Side-chain swaps in a minibinder against an archaeal DUF5591 protein

The target was a DUF5591 domain-containing protein from Archaea, and the sequence used may represent just one domain of it.

Target sequence: MEHPNFSNKDYIGLNGTKSSQLLHPHFQEWQNWFINSYNHPKSKIALFIPCAAIKPYYNSPIHKIINQNVEKFENKIHKIVISNAGVIPYEFCDKYPFDSYDWNPVTESKTIQKEYYEVTRDRIALYLKKHAYESYVSYLRPSSLSFEALKDSCNDLNIKIYYKNLNEIIENDKDTDLVLTYPENLKLLQKMLEDAL

The starting binder was a helical miniprotein of 84 residues: GIKELLEEAIEISEKMGEKELVKFYKSALYAHTEIGDPDVAKEMALKFLRLAKRRLKKLPPSGDRERLMYLTDKLFKEIEEYYA

Backbone model:
Amino acid sequence: MEHPNFSNKDYIGLNGTKSSQLLHPHFQEWQNWFINSYNHPKSKIALFIPCAAIKPYYNSPIHKIINQNVEKFENKIHKIVISNAGVIPYEFCDKYPFDSYDWNPVTESKTIQKEYYEVTRDRIALYLKKHAYESYVSYLRPSSLSFEALKDSCNDLNIKIYYKNLNEIIENDKDTDLVLTYPENLKLLQKMLEDAL
Amino acid sequence: GIKELLEEAIEISEKMGEKELVKFYKSALYAHTEIGDPDVAKEMALKFLRLAKRRLKKLPPSGDRERLMYLTDKLFKEIEEYYA
Repeated sequence: MEHPNFSNKDYIGLNGTKSSQLLHPHFQEWQNWFINSYNHPKSKIALFIPCAAIKPYYNSPIHKIINQNVEKFENKIHKIVISNAGVIPYEFCDKYPFDSYDWNPVTESKTIQKEYYEVTRDRIALYLKKHAYESYVSYLRPSSLSFEALKDSCNDLNIKIYYKNLNEIIENDKDTDLVLTYPENLKLLQKMLEDAL
Repeated sequence: GIKELLEEAIEISEKMGEKELVKFYKSALYAHTEIGDPDVAKEMALKFLRLAKRRLKKLPPSGDRERLMYLTDKLFKEIEEYYA
């Protein structure tokens, strides 16, 4: 099945932190494809992780550390990114538009934060209605809107989401997801995956 | 070496009750000792040391603070040389 491919790429319109970026037609077309046509791999565990500012996400130092720490589970997990760009199976993170957008959390208004939560909750719910795994594990900051949306979507669908209360102590840093590289949090990630096998 | 300097910084930070400093130095130690990709190890270790230095500058003067400032500056140099 052929994934979306766009004759006119909107590199300028993808950049921003407003409703028009959140609901950009190319993000929406990919979400529709994920729920209508995509077949996820037969992995036991869905692992939810955040997006990264560096694209493709796997070039982010934070993602490189996460990936190293889950390498021994590679055949058991399916990594899924939660982002303003959508609910994104990891194997597509190097495809347009997921490698081409920029969203700046620092400039989020309260209005866009509410919209982000609502849209993301709906996208997760639609994805999980079509894609079932044996276990669902979150590695997202507890205070993030993405975690709240994921947890509420799973609750709406009666899906048990496994998570730990990760340490988020970091003062005045623009890159709050850096806490995901704390050794105690990485140990919690590995324990959740071990328990989910 | 770098490991021993970081272990000393962690010990002093724990004595001070400085939870953020403990996490920053432990994360730099993890990056140096456990991360296989040397470019990532260097980048993350330096990032956590910059966070540690920023936190230290906000603390009131003390002998422990001055020792940590010295250790952190020395660690910047040692890490740059080690990963050169």

The site on the target joined two stretches of chain. One was helical and presented Pro61, Lys64, Ile65, Gln68 and Asn69. The other ran from Asn167 to Leu186, beginning with a loop bearing Ile169, Ile170 and Glu171 and continuing through Leu178, Thr181 and Tyr182. The binder faced this surface with its second and third helices and the loop between them.

All structures and binding effects described here were computed with a model that scores the interface, and none was measured. Each design made one swap in the reference, meaning the best design up to that point, which at first was the starting binder.

1. The first swap, I35H, altered the loop between the binder's second and third helices, where Ile35 rested against the target's Ile65. Predicted binding was greatly reduced. The model could not place the variant with confidence, so there were no new contacts to inspect, but a polar imidazole ring is plausibly a poor partner for an aliphatic side chain like that of Ile65.

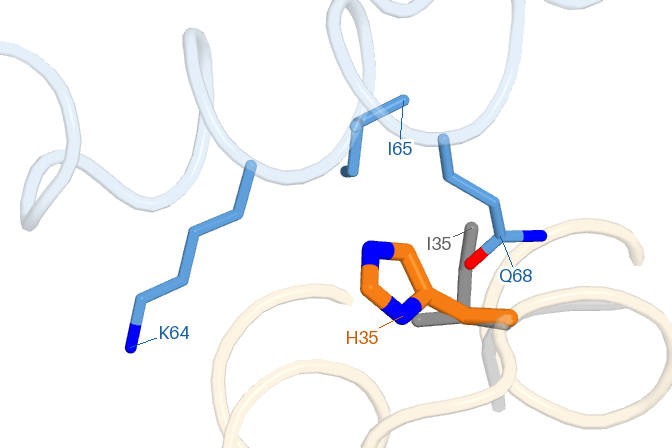
I35H laid onto the reference pose, with the old side chain in gray, the new one in orange and target residues Lys64, Ile65 and Gln68 in blue. Each close-up shows one of several predicted models, with close polar atoms joined by dashes; the text counts only contacts that most of the models share.

2. In the binder's third helix, R54K replaced an arginine that hydrogen-bonded to the backbone of the target's Asn172. This design scored below the reference. Lys54 lost that bond and only grazed the target's Glu171, although binder Lys47 gained a salt bridge to target Asp175. Since the charge was conserved, the reach or hydrogen-bonding geometry of arginine may have mattered in this setting.

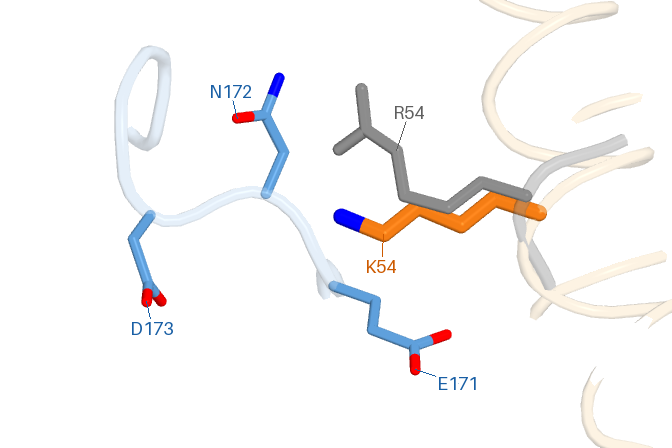
R54K beside target residues Glu171, Asn172 and Asp173.

3. K23D reversed a charge in the second helix, where Lys23 lay against the target's Asn167, Ile169 and Tyr182 and formed a salt bridge with its Glu184. The swap was predicted to be highly deleterious, and no reliable binding mode emerged. Aspartate probably gave up the packing of the longer chain while bringing a negative charge toward Glu184.

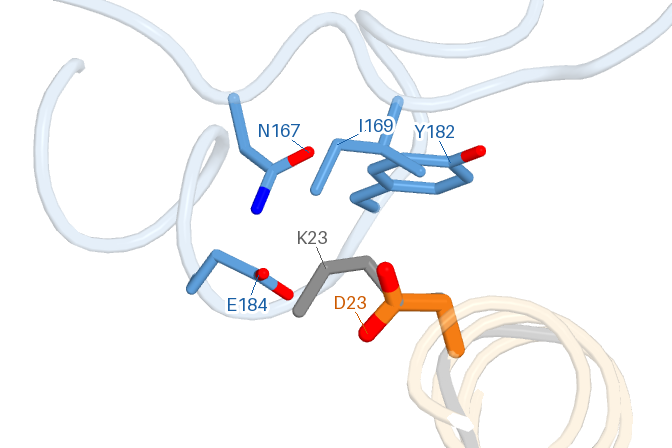
K23D superimposed on the reference pose, with target residues Asn167, Ile169, Tyr182 and Glu184.

4. At the end of the second helix, E34Y changed a glutamate whose backbone hydrogen-bonded to the target's Gln68. The design was far inferior by the score and had no dependable pose. The contacts did not explain this, because tyrosine offers the same backbone groups.

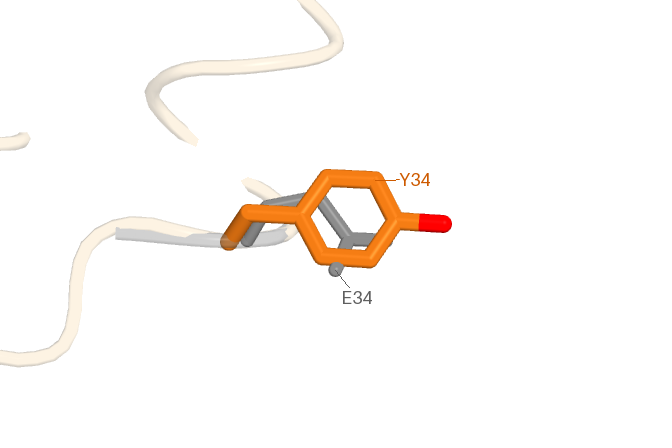
E34Y laid onto the reference pose, with no target residue near enough to be drawn.

5. K47I put a branched hydrophobic residue in the third helix, in place of a lysine that leaned on the target's Leu178. Predicted binding was sharply reduced, and the model no longer settled on a complex. Isoleucine might seem a natural match for leucine, but the target's Asp175 was also nearby, and lysine may suit both by offering a hydrocarbon stem with a charged tip.

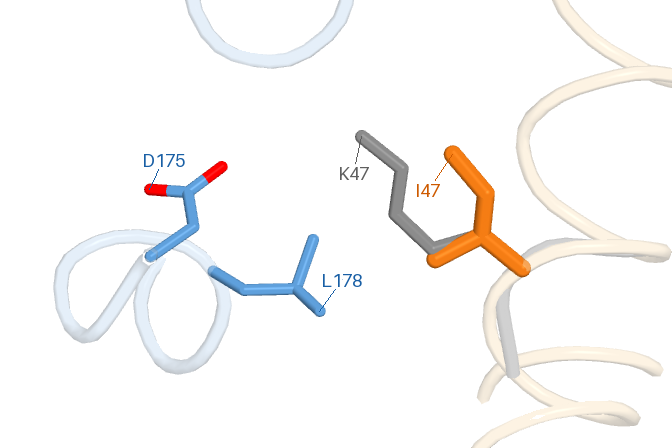
K47I overlaid on the reference pose near target residues Asp175 and Leu178.

6. Y30L removed a ring from the second helix. Tyr30 had packed against the target's Pro183 and Leu186 and hydrogen-bonded to its Asn69. The swap was predicted to be severely damaging, leaving the binder's placement uncertain. Leucine, shorter and without a hydroxyl, presumably could not span the two stretches of the site as tyrosine did.

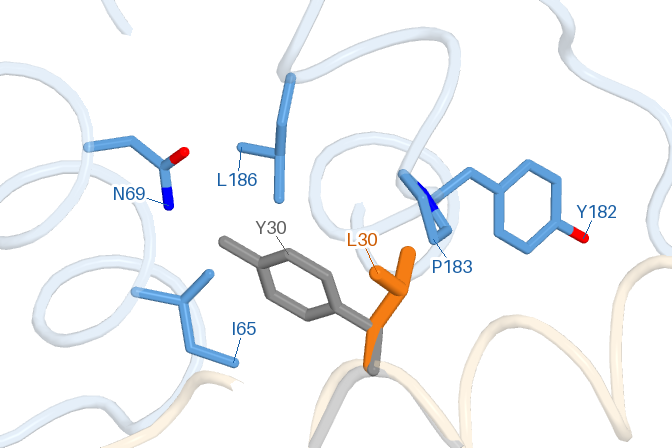
Y30L on the reference pose, among target residues Ile65, Asn69, Tyr182, Pro183 and Leu186.

7. M44S shortened a third-helix methionine that sat among the target's Pro61, Ile65, Leu178 and Thr181. The design scored far below the reference. No trustworthy complex was obtained, but a small polar serine would be expected to leave this largely nonpolar patch unfilled.

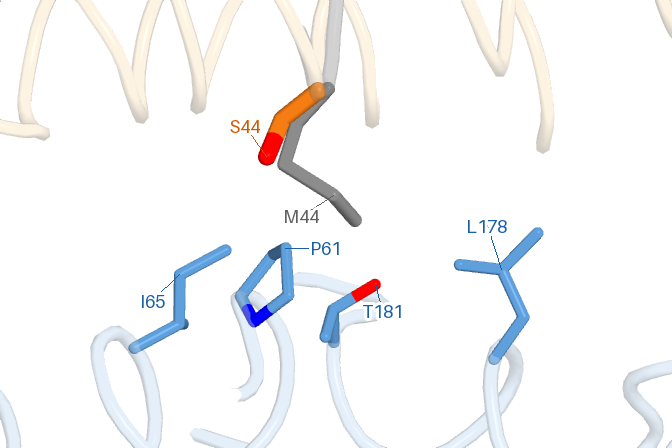
M44S superimposed on the reference pose, with target residues Pro61, Ile65, Leu178 and Thr181.

8. In the second helix, F24R exchanged a phenylalanine touching the target's Ile170 for arginine. This was predicted to be strongly deleterious, and the modelled arrangement was unreliable. Any attraction to the target's nearby Glu171 apparently could not make up for the loss of an aromatic face against Ile170.

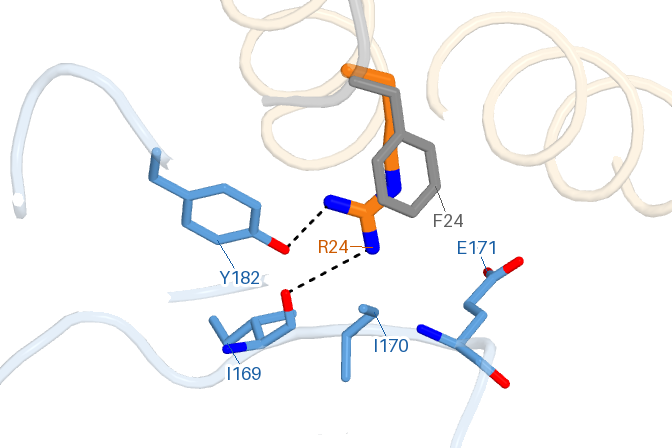
F24R with target residues Ile169, Ile170, Glu171 and Tyr182.

9. A31M lengthened a second-helix alanine that had no consistent contact with the target. Predicted binding was greatly improved, and this design became the reference. Met31 reached the target's Ile65 and Thr181, while binder Lys47 gained a salt bridge to target Asp175. The flexible nonpolar chain likely filled space that alanine had left open, extending the patch already covered by the binder's Met44. All later designs carried Met31.

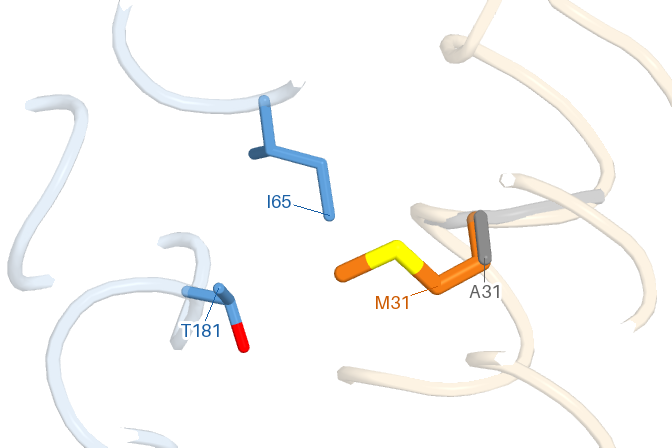
A31M with target residues Ile65 and Thr181.

10. F48I changed a third-helix phenylalanine that, in the new reference, lay against the target's Leu178 and Tyr182. By the score, the result was far inferior. Ile48 made no lasting contact with the target, and contacts around the target's Glu171 shifted, including the loss of a hydrogen bond from binder Glu20. Hydrophobicity alone seemed insufficient here without the reach and breadth of the ring.

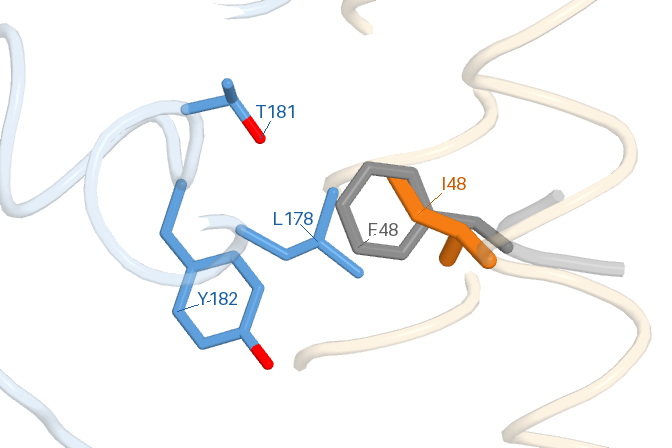
F48I facing target residues Leu178, Thr181 and Tyr182.

11. M44Y placed an aromatic ring where the binder's Met44 now touched the target's Pro61, Ile65 and Thr181. The swap was predicted to be very damaging. Tyr44 kept those partners and added Leu178, and binder Asp37 gained a salt bridge to target Lys64. However, binder Glu20 lost its hydrogen bond and packing with target Glu171, and binder Glu43 left target Pro61. The bulky ring may have pushed the binder out of position. Together with the serine result, this suggested a space suited to methionine's size and flexibility.

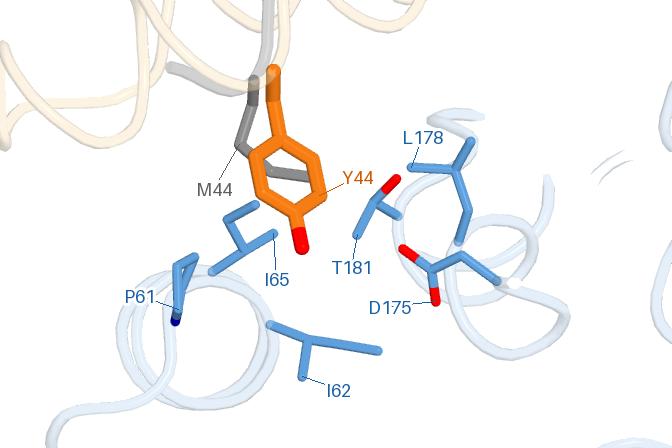
M44Y among target residues Pro61, Ile62, Ile65, Asp175, Leu178 and Thr181.

12. K23T replaced the second-helix lysine that, in this reference, contacted the target's Asn167 and Tyr182 and paired with its Glu184. The swap was predicted to be advantageous, and the design became the reference, carrying Thr23 forward with Met31. Threonine hydrogen-bonded to Asn167 and stayed against Tyr182. The salt bridge disappeared, as did binder Glu20's hydrogen bond and packing with target Glu171. A positive charge was therefore not required at position 23 in this background. A compact neutral hydrogen-bonding group may simply have fitted better, and the earlier aspartate probably suffered more from its charge than from its length.

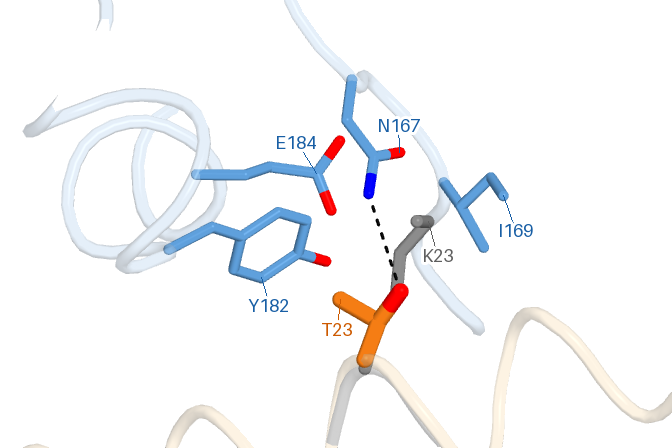
K23T with target residues Asn167, Ile169, Tyr182 and Glu184.

13. Early in the third helix, V40A trimmed a valine that met the target's Pro61, Lys64 and Ile65. Predicted binding was essentially unchanged, and the reference kept valine. Ala40 still touched Pro61 and Lys64 but no longer reached Ile65, a loss perhaps cushioned by the binder's Met31, Ile35 and Met44, which also covered that residue.

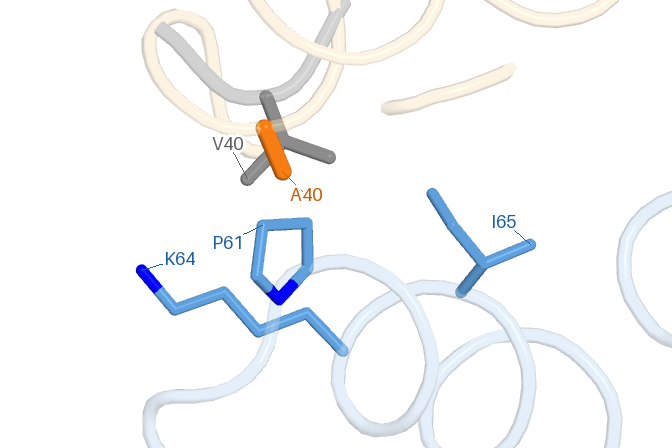
V40A next to target residues Pro61, Lys64 and Ile65.

14. E80K reversed a charge in the binder's fourth helix, where Glu80 had no regular contact with the target. The swap was predicted to be neutral and was not retained. Lys80 also stayed clear of the target, which probably explained why its charge mattered so little.

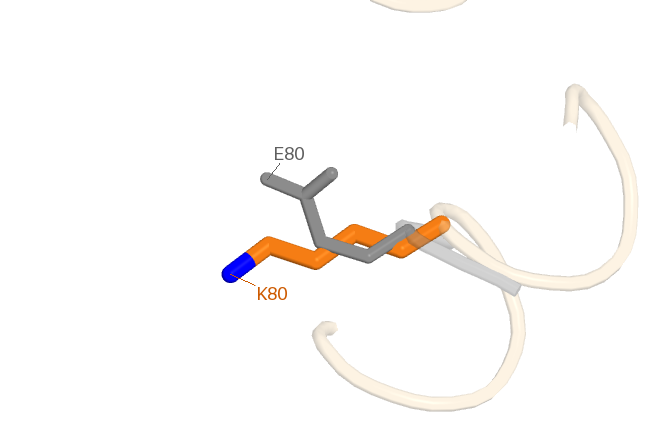
E80K, with no target residue close enough to be shown.

15. In the second helix, E20K replaced a glutamate that touched the target's Ile169 and sat near the like charge of its Glu171. The design scored about level with the reference, so Glu20 stayed. Lys20 kept the Ile169 contact, hydrogen-bonded to the backbone of target Ile170 and formed a salt bridge with Glu171, while binder Tyr30 regained a hydrogen bond to target Asn69. These apparent gains did not account for the flat result, though polar contacts often yield little when they must compete with water.

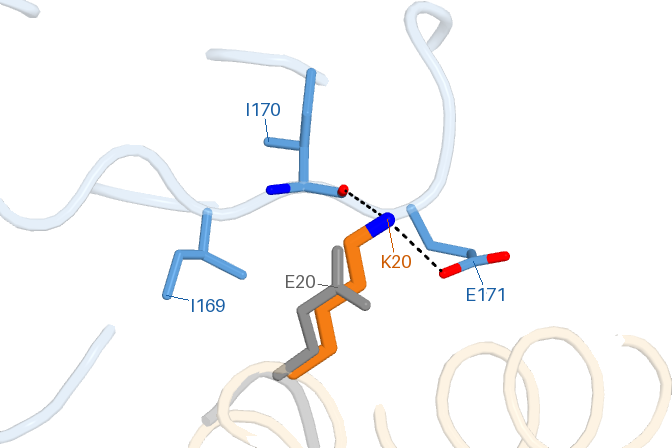
E20K alongside target residues Ile169, Ile170 and Glu171.

16. R54T shortened the third-helix arginine, which by now rested against the target's Glu171. The swap was predicted to be tolerated, with no clear change, and the reference stood. Thr54 only brushed the target's Asn172. The contrast with R54K may reflect the background: Arg54 no longer made its hydrogen bond to the Asn172 backbone in this reference, leaving less to lose.

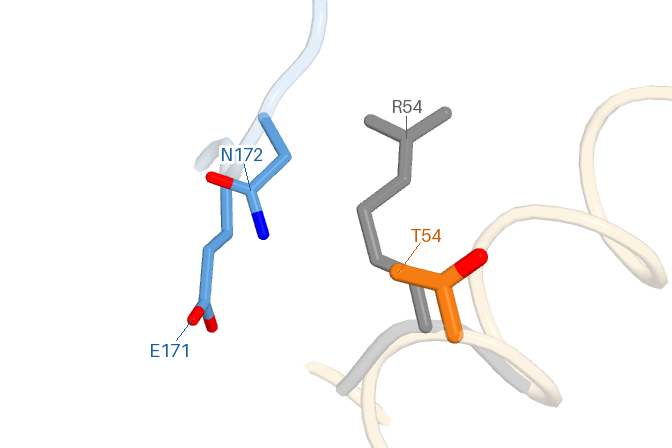
R54T near target residues Glu171 and Asn172.

The best design overall was design 12, which combined A31M and K23T. It scored far above the starting binder, and its interface was predicted with confidence.

Final sequence: GIKELLEEAIEISEKMGEKELVTFYKSALYMHTEIGDPDVAKEMALKFLRLAKRRLKKLPPSGDRERLMYLTDKLFKEIEEYYA

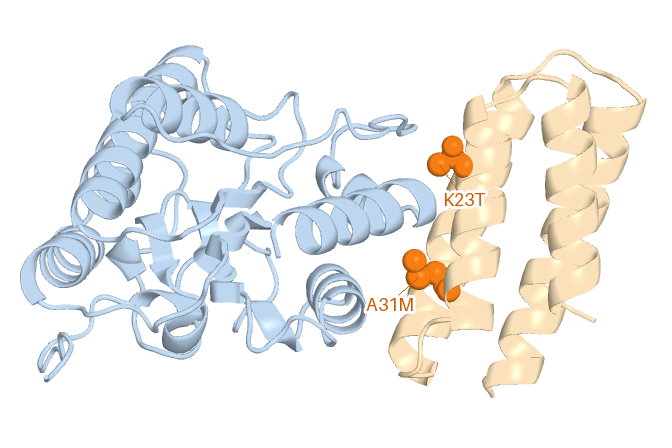
The whole final complex, with the target in pale blue, the binder in pale orange and the side chains changed by K23T and A31M as orange spheres.

Taken together, the predictions favored a binder that closely covered the target's nonpolar surface around Pro61, Ile65, Leu178, Thr181 and Tyr182. On the binder, this meant flexible methionines at positions 31 and 44, isoleucine at 35 and phenylalanine at 48. Aromatic residues flanked that core, with Phe24 against the target's Ile170 and Tyr30 against its Pro183 and Leu186. Among the binder's polar positions, the model preferred a neutral threonine at 23 facing target Asn167, and a lysine at 47 serving both Leu178 and Asp175 of the target. It also preferred glutamate to tyrosine at 34, for reasons the contacts left open.

The predictions disfavored polar or charged replacements at binder positions 24 and 35, smaller aliphatic residues in place of the rings at 30 and 48, a much smaller or bulkier residue at 44, aspartate at 23 and isoleucine at 47. Positions 20, 40 and 80 accepted the swaps tried, and position 54 appeared sensitive only while its arginine hydrogen-bonded to the target's backbone.